# Side-chain swaps in an antibody Fv against a Rieske protein

The target is a Rieske (2Fe-2S) protein from Hydrogenophaga, or possibly one domain of it: MTDWVDAGDASRLDAAGRTLVRIQGHQIVVFRSADTLHAIDDSCPHSGASLCTGRLDDSGHVKCPAHGLRFRLSDGRMAGSPKGAAALTARVYPVRVSDGVIQIQLGGDGG

The starting binder is an antibody Fv: VH: EVQLVESGGGLVQPGGSLRLSCAASGFTSSNYAMTWVRQAPGKGLEWVSVILDGDLTFYADSVKGRFTISRHNSKNTLFLQMNSLRAEDTAVYYCARVQKQMQMDVWGQGTTVTVSS VL: DIQMTQSPSSLSASVGDRVTITCRASQSIYDDLNWYQQKPGKAPKLLIFAASKLQTGAPSRFSGSGSGTDFTLTISSLQPEDFATYYCQQYFDSTSITFGQGTKLEIK

In silico complex, binder last:
Amino acid sequence: MTDWVDAGDASRLDAAGRTLVRIQGHQIVVFRSADTLHAIDDSCPHSGASLCTGRLDDSGHVKCPAHGLRFRLSDGRMAGSPKGAAALTARVYPVRVSDGVIQIQLGGDGG
Amino acid sequence: EVQLVESGGGLVQPGGSLRLSCAASGFTSSNYAMTWVRQAPGKGLEWVSVILDGDLTFYADSVKGRFTISRHNSKNTLFLQMNSLRAEDTAVYYCARVQKQMQMDVWGQGTTVTVSS
Amino acid sequence: DIQMTQSPSSLSASVGDRVTITCRASQSIYDDLNWYQQKPGKAPKLLIFAASKLQTGAPSRFSGSGSGTDFTLTISSLQPEDFATYYCQQYFDSTSITFGQGTKLEIK
């Protein structure tokens, strides 16, 4: 069974619609986009730059501040037309608010 | 001090190949994204390809499958391998250093490729 | 691909004039736009990045503005050395960079 881990008070999203959380060795950013929450690794899979500092656009993508690669919040897939090879994917996590607390499911990568 | 110098241009028949080189000096090119941009005679700028950190590469649709961008970190040199050349590939080819907002802040002088029968 | 359309294609102006050049994107690119100057026979030179930020070493008479789809490059008081072709470049899709077709500025 995969447990939900408390990631802090949901009011942390009030100011900017995003909050950076550090839980169990993971650095995860939670975004509010179109009244839906998304949790994604803070480290850009290309450069390691912080996605928390990235622009969120109307199509539900976050832009890496280094060289502008964009990642879809719903599944972490890279936008654009990558040449034939596997596109980069940022890891995403199930996220919810329960009793005013952000909860994240760290799931099967816990090894 | 910071400088890029292209070489390897020339005259080639359609269907031929050329390899362009871009020698960097005054900085370590593997610490930057690097790009090729071309300009056909009397025409505007056309982006060709970029190589990012970790050697992640992207190409314009017009060159996908025919051109390959690469670099040799020990030689501080960027390359463009051009295969199956066509008349519309005739251009001056520039290499450039790319900053985090994809701005091309240092350019070489260009090398001319002419594809003609 | 995101199409970048510059306007006008060419213009003539006198030293001291205020000059504006526009760039329109086929979709919103937010502020993901850079401007370049290219003098005849030379490589392009970066002037403006992120729509409005002046590149180090570029003359302060150059400024950029706009967001979304419509962008403007302004030269507040034209100098003889500003005779060049100007290009905008989007990077909203950094996997498929595109330039505008260019605007040629001639100085009388």

The target site combines strand residues, including Arg55, Asp57, Lys63, Gly68, Leu69 and Arg70, with loop residues such as His46, His67 and Met78. Initially, the heavy chain covers the histidines and Leu69, while the light chain faces the charged strand residues. Numbering runs sequentially along each chain.

All structures and outcomes here come from computation, and no affinity has been measured. Each candidate is compared with the reference, the best design so far.

## Candidate 1

Would ordering heavy-chain Tyr59Phe + light-chain Asp32Tyr give me a better binder?

No, it is predicted to be far worse. In the reference, Tyr59 in CDR-H2 rests against target Lys83, and Asp32 in CDR-L1 forms salt bridges with target Arg55 and Lys63. The variant cannot be placed reliably. Losing the negative charge is a plausible cause, but the swaps are not separated.

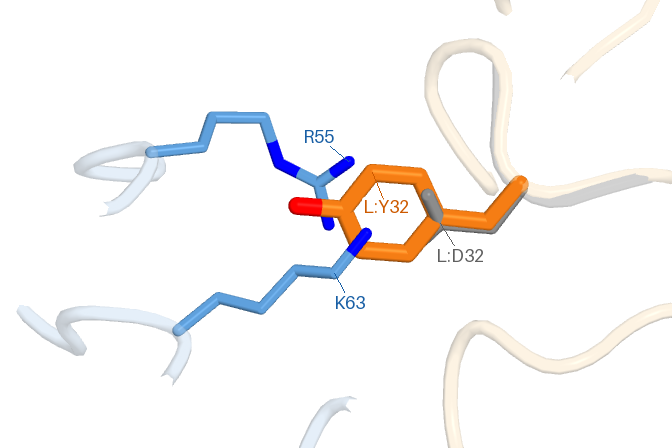
Light-chain Asp32Tyr is laid onto the earlier pose, with the old side chain gray, the new one orange, and target Arg55 and Lys63 blue. The close-ups each come from a single predicted structure, whose polar contacts are dashed; only those that persist from model to model count as bonds in the text.

## Candidate 2

How does binding shift, if at all, with heavy-chain Lys100Ile + light-chain Phe92Leu?

Predicted binding falls sharply. Ile100 in CDR-H3 still touches target Ala66 but lacks the lysine's backbone hydrogen bond to target His67. Leu92 in CDR-L3 gives up packing on target Arg70, and its backbone bond moves from Arg70 to Lys63. Light-chain Asp93 gains a salt bridge to Arg70, evidently too little to compensate.

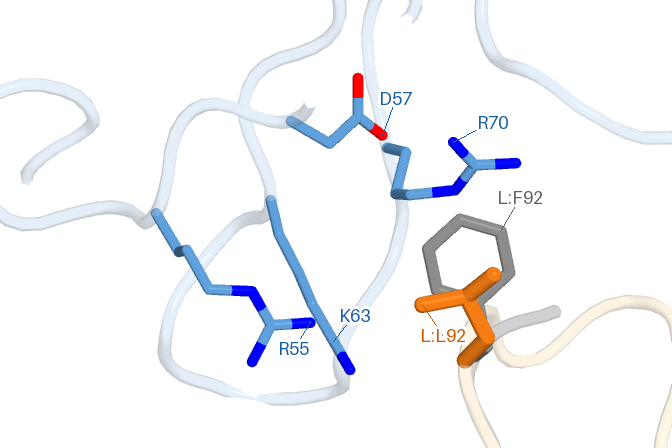
Light-chain Phe92Leu is shown with target Arg55, Asp57, Lys63 and Arg70.

## Candidate 3

Does heavy-chain Asp53Pro + Lys100Gly favour or disfavour binding?

It favours predicted binding and becomes the reference. Pro53 in CDR-H2 keeps the backbone hydrogen bond to target His46, with its packing now on target His67. Gly100 only grazes the target, but heavy-chain Gln101 now hydrogen-bonds to target Lys63 and the Pro65 backbone and lies against His67. Proline may steady one loop while glycine lets the other settle, though either swap could drive the gain.

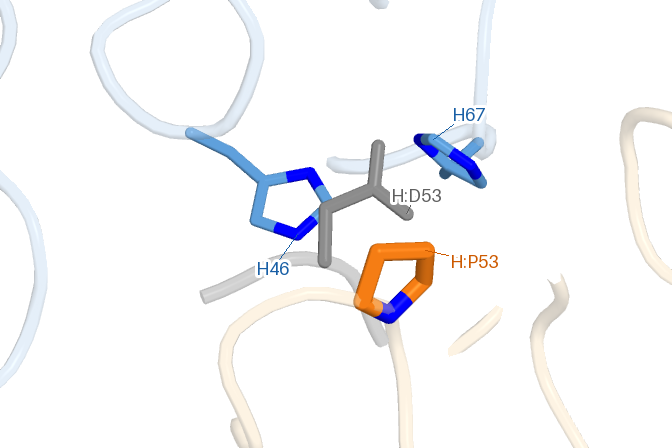
Heavy-chain Asp53Pro is shown with target His46 and His67.

## Candidate 4

Is heavy-chain Leu56Thr + light-chain Tyr30Val worth ordering as a better binder?

No, predicted binding is much weaker. Leu56 in CDR-H2 had packed against target Leu88, while Tyr30 in CDR-L1 lay across target Arg55 and Asp57 and hydrogen-bonded to the Asp58 backbone. No dependable pose emerges. Both replacements are shorter and may fail to reach their partners.

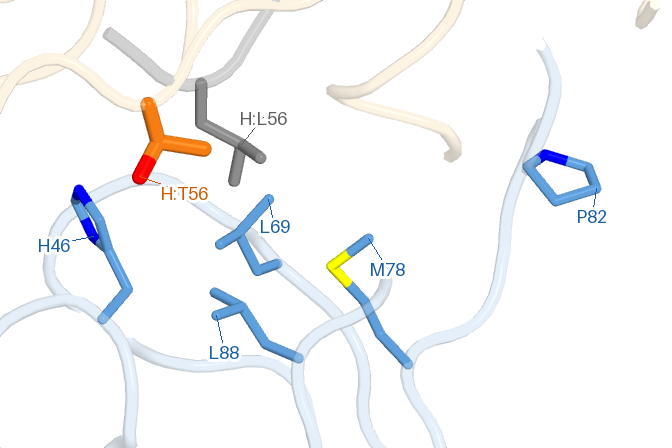
Heavy-chain Leu56Thr is shown with target His46, Leu69, Met78, Pro82 and Leu88.

## Candidate 5

Which way, if any, does light-chain Phe92Leu alone move binding?

It moves predicted binding downward. In this reference, Phe92 packs against target Asp57 and Arg70, and its backbone hydrogen-bonds to target Lys63. Leucine keeps only the backbone bond. A flat ring probably covers the arginine better than a branched aliphatic side chain does.

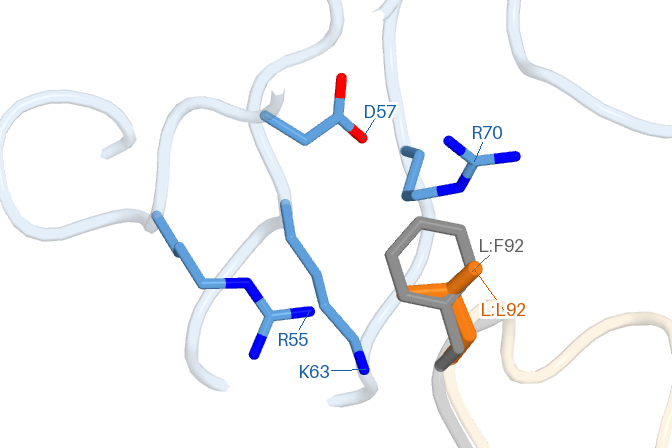
Light-chain Phe92Leu is shown among target Arg55, Asp57, Lys63 and Arg70.

## Candidate 6

Does heavy-chain Leu52Asn + light-chain Tyr91Gly help or hinder binding?

It greatly hinders predicted binding. Leu52 in CDR-H2 had packed against target His46 and Leu69, and the backbone of Tyr91 in CDR-L3 had hydrogen-bonded to target Lys63. The variant's position is uncertain. Asparagine may suit that greasy contact poorly, glycine may loosen its loop, or both.

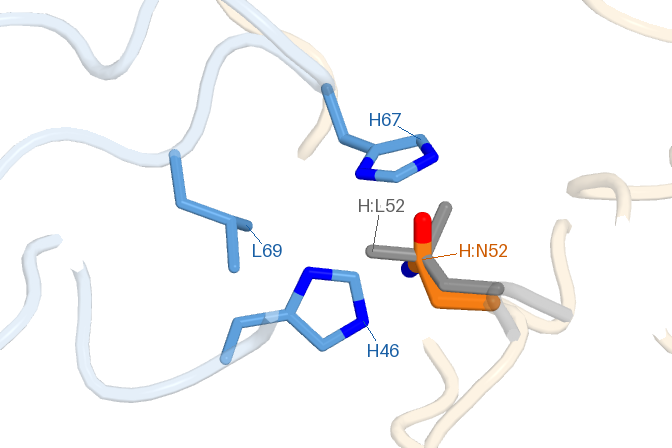
Heavy-chain Leu52Asn is laid onto the earlier pose beside target His46, His67 and Leu69.

## Candidate 7

Would heavy-chain Thr57Tyr + light-chain Phe92Tyr give me a better binder?

No, an equivalent one is predicted, so the reference stays. Position 57 in CDR-H2 has no persistent target contact with either residue. Tyr92 keeps a ring against target Arg70 and hydrogen-bonds to target Asp57, while the backbone bonds from position 92 to Lys63 and from light-chain Ser94 to target Gly68 disappear. Gains and losses may cancel.

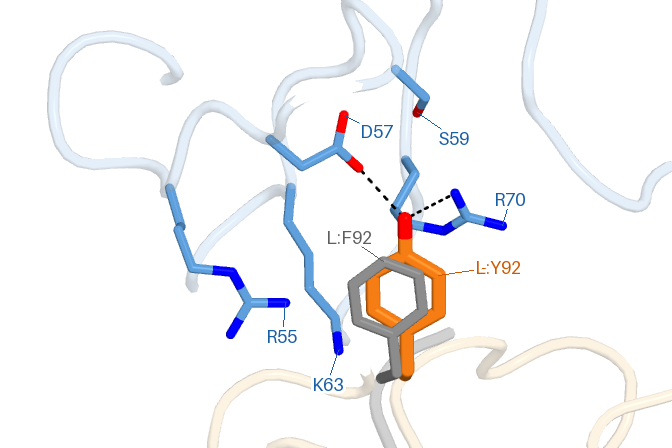
Light-chain Phe92Tyr is shown with target Arg55, Asp57, Ser59, Lys63 and Arg70.

## Candidate 8

What happens to binding with heavy-chain Phe58Asn + light-chain Ile29Tyr?

It is predicted to drop steeply. Phe58 in CDR-H2 had covered target Leu69 and Met78, whereas Ile29 in CDR-L1 only brushed target Arg55. The variant has no trustworthy pose. Removing a ring from a hydrophobic patch is a likely cost, although the bulkier Tyr29 could also distort its loop.

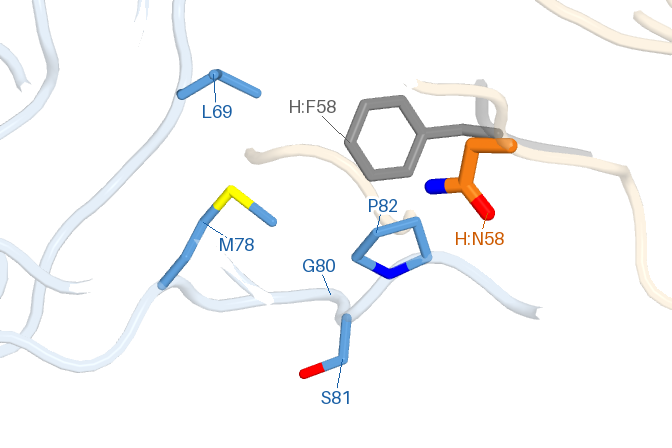
Heavy-chain Phe58Asn is laid onto the earlier pose beside target Leu69, Met78, Gly80, Ser81 and Pro82.

## Candidate 9

Is heavy-chain Leu52Gln + light-chain Phe92Glu favourable or unfavourable for binding?

It is predicted to be unfavourable, and the binder adopts a different pose. Position 52 leaves target His46 and Leu69 for Ala49 and Ser50, hydrogen-bonding to the Ser50 backbone and Thr53. Glu92 trades packing on target Asp57 and Arg70 for a salt bridge to Lys63. These polar contacts apparently cannot replace the original nonpolar fit.

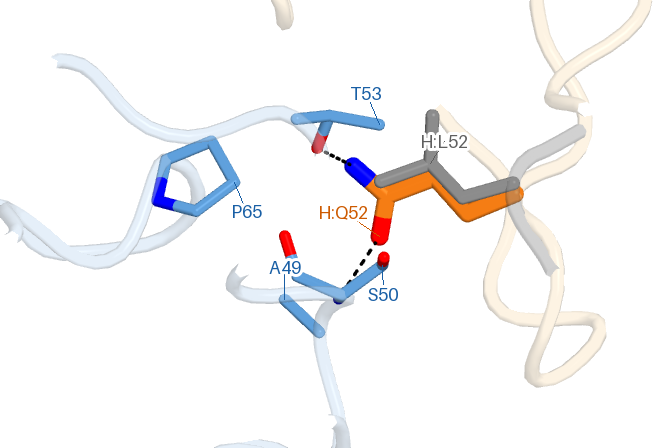
Heavy-chain Leu52Gln is shown with target Ala49, Ser50, Thr53 and Pro65, with the old binder laid onto the new pose.

## Candidate 10

Should I order heavy-chain Gly100Ile to get a better binder?

No, it is expected to bind less well. Glycine lightly touches target Ala66 and His67, whereas isoleucine packs against Ala66. The contacts do not explain the loss; CDR-H3 may need glycine's flexibility or small size.

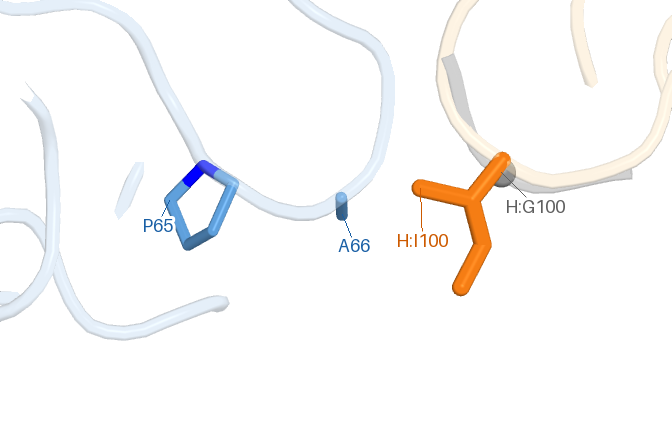
Heavy-chain Gly100Ile is shown with target Pro65 and Ala66.

## Candidate 11

Does binding shift with heavy-chain Gly54Lys + Gln99Glu?

Predicted binding shifts upward, making this the new reference. Lys54 in CDR-H2 reaches target Ser47, where glycine had no lasting contact. Position 99 in CDR-H3 has no stable contact before or after. The added packing may help, but an indirect effect of Glu99 remains possible.

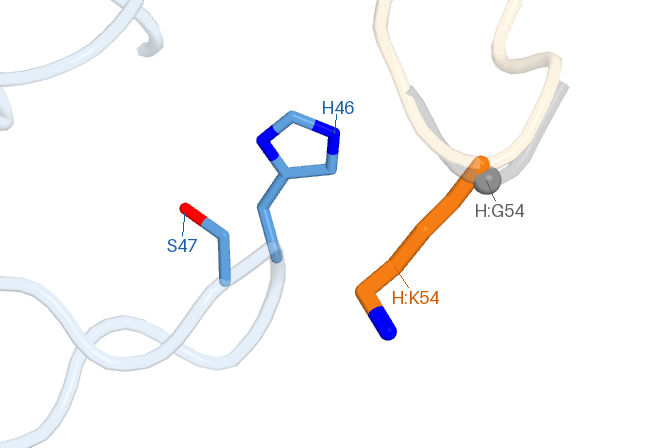
Heavy-chain Gly54Lys is shown with target His46 and Ser47.

## Candidate 12

Does heavy-chain Thr57Ser favour or disfavour binding?

It is predicted to do neither, and the reference stands. Threonine skims target Pro82, and serine skims Pro82 and Lys83. The missing methyl group seems to matter little at the edge of the interface.

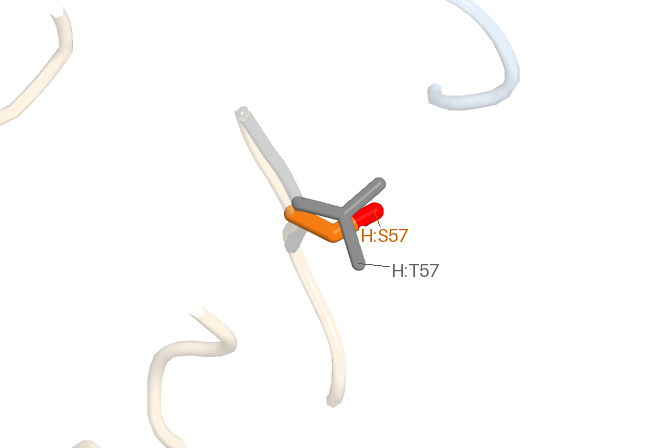
Heavy-chain Thr57Ser is shown, with no target residue close enough to be drawn.

## Candidate 13

Would ordering light-chain Asp93Ser + Ser94Leu improve on the reference?

No, predicted binding is about equal, so neither swap is kept. In CDR-L3, Ser93 replaces the salt bridge to target Arg70 with a hydrogen bond. Leu94 still packs on target Gly68 but loses serine's hydrogen bonds to the His67 and Gly68 backbone. Meanwhile, heavy-chain Lys54 bonds to the target His46 backbone and heavy-chain Leu56 meets target Leu69 and Met78, perhaps offsetting the losses.

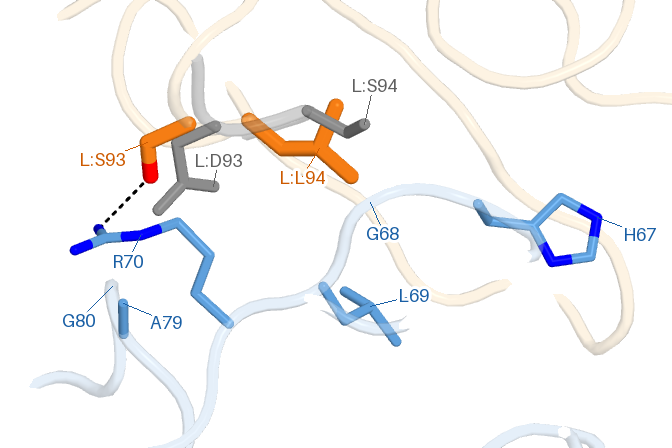
Light-chain Asp93Ser + Ser94Leu is shown with target His67, Gly68, Leu69, Arg70, Ala79 and Gly80.

## Candidate 14

How does binding respond to light-chain Asp93Glu?

It shows no real predicted shift, leaving the reference in place. The longer acid keeps the salt bridge to target Arg70 but no longer packs against it. Light-chain Asp31 gains a salt bridge to target Arg55, while light-chain Ser94 loses its backbone bond to target Gly68. The exchange appears even.

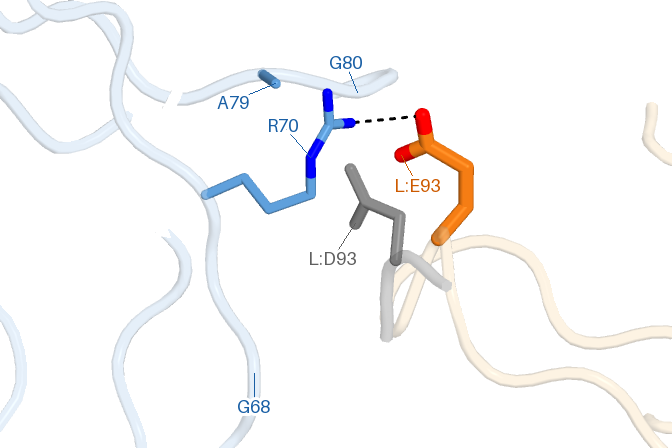
Light-chain Asp93Glu is shown with target Gly68, Arg70, Ala79 and Gly80.

## Candidate 15

Does heavy-chain Pro53Asp work for or against binding?

It works against predicted binding, so proline stays. Both residues make a backbone hydrogen bond to target His46 and pack against His67, and heavy-chain Leu56 even gains contact with His46. The contacts therefore leave the decline unexplained. Proline may hold CDR-H2 in shape, or a charge may be unwelcome here.

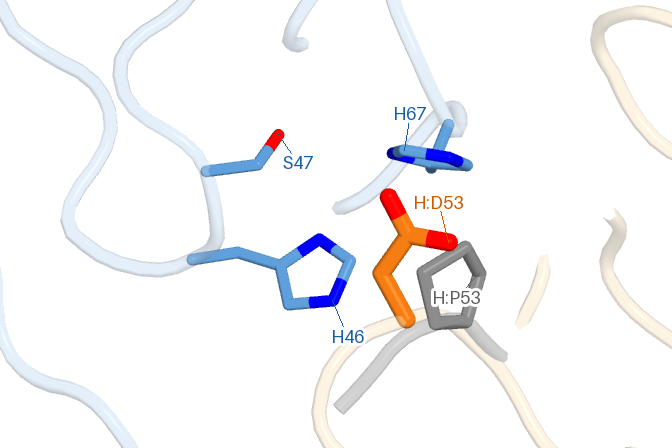
Heavy-chain Pro53Asp is shown with target His46, Ser47 and His67.

## Candidate 16

Would ordering light-chain Ser94Val give me a better binder?

Yes, it is predicted to bind better and becomes the reference. Valine gives up serine's hydrogen bonds to the target His67 and Gly68 backbone but packs against both Gly68 and Leu69. Heavy-chain Leu56 gains contact with target His46, Leu69 and Ala86, while light-chain Asp93 lets go of target Arg70. Better nonpolar packing around Leu69 probably outweighs the lost polar contacts.

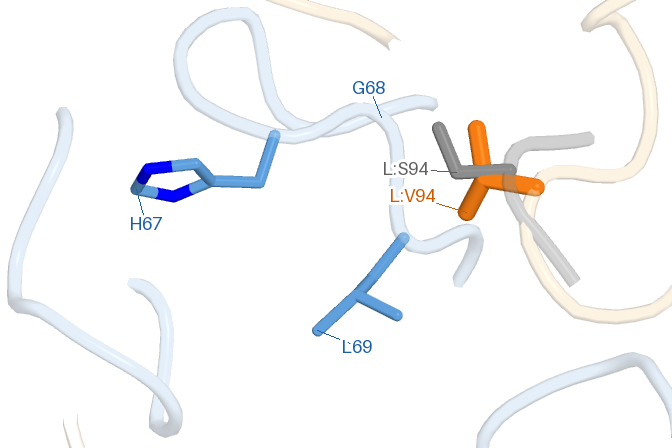
Light-chain Ser94Val is shown with target His67, Gly68 and Leu69.

## The resulting design

Candidate 16 is the best overall, with a confidently modelled interface and far better predicted binding than the start. It carries heavy-chain Asp53Pro + Gly54Lys + Gln99Glu + Lys100Gly and light-chain Ser94Val.

Its sequence is: VH: EVQLVESGGGLVQPGGSLRLSCAASGFTSSNYAMTWVRQAPGKGLEWVSVILPKDLTFYADSVKGRFTISRHNSKNTLFLQMNSLRAEDTAVYYCARVEGQMQMDVWGQGTTVTVSS VL: DIQMTQSPSSLSASVGDRVTITCRASQSIYDDLNWYQQKPGKAPKLLIFAASKLQTGAPSRFSGSGSGTDFTLTISSLQPEDFATYYCQQYFDVTSITFGQGTKLEIK

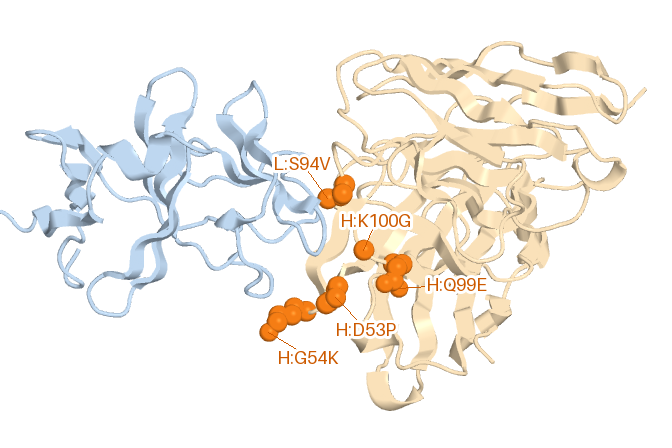
The whole final complex shows the target in pale blue, the binder in pale orange, and side chains that differ from the start as orange spheres.

## What this target wants

The predictions favour nonpolar cover around target Leu69, supplied by heavy-chain Leu52, Leu56 and Phe58 and light-chain Val94. Valine reaches Leu69, whereas leucine, tried at 94 alongside another swap, does not.

Near target His46 and His67, they favour proline over aspartate at heavy-chain 53 and glycine over isoleucine at 100, beside Gln101, which hydrogen-bonds to target Lys63 and the Pro65 backbone. Heavy-chain Lys54 and Glu99 are supported only as a pair.

On the charged strands, the favoured design sets light-chain Asp31 against target Arg55, Asp32 against Arg55 and Lys63, and Tyr30 across Arg55 and Asp57. Light-chain 92 prefers an aromatic ring against target Arg70. Heavy-chain 57 and light-chain 93 appear tolerant.

The predictions argue against polar replacements at heavy-chain 52, 56 and 58, and against giving up light-chain Tyr30, Asp32 or Tyr91, although each of these was tested only with a second swap. Overall, they favour preserving close packing over trading it for another hydrogen bond or salt bridge.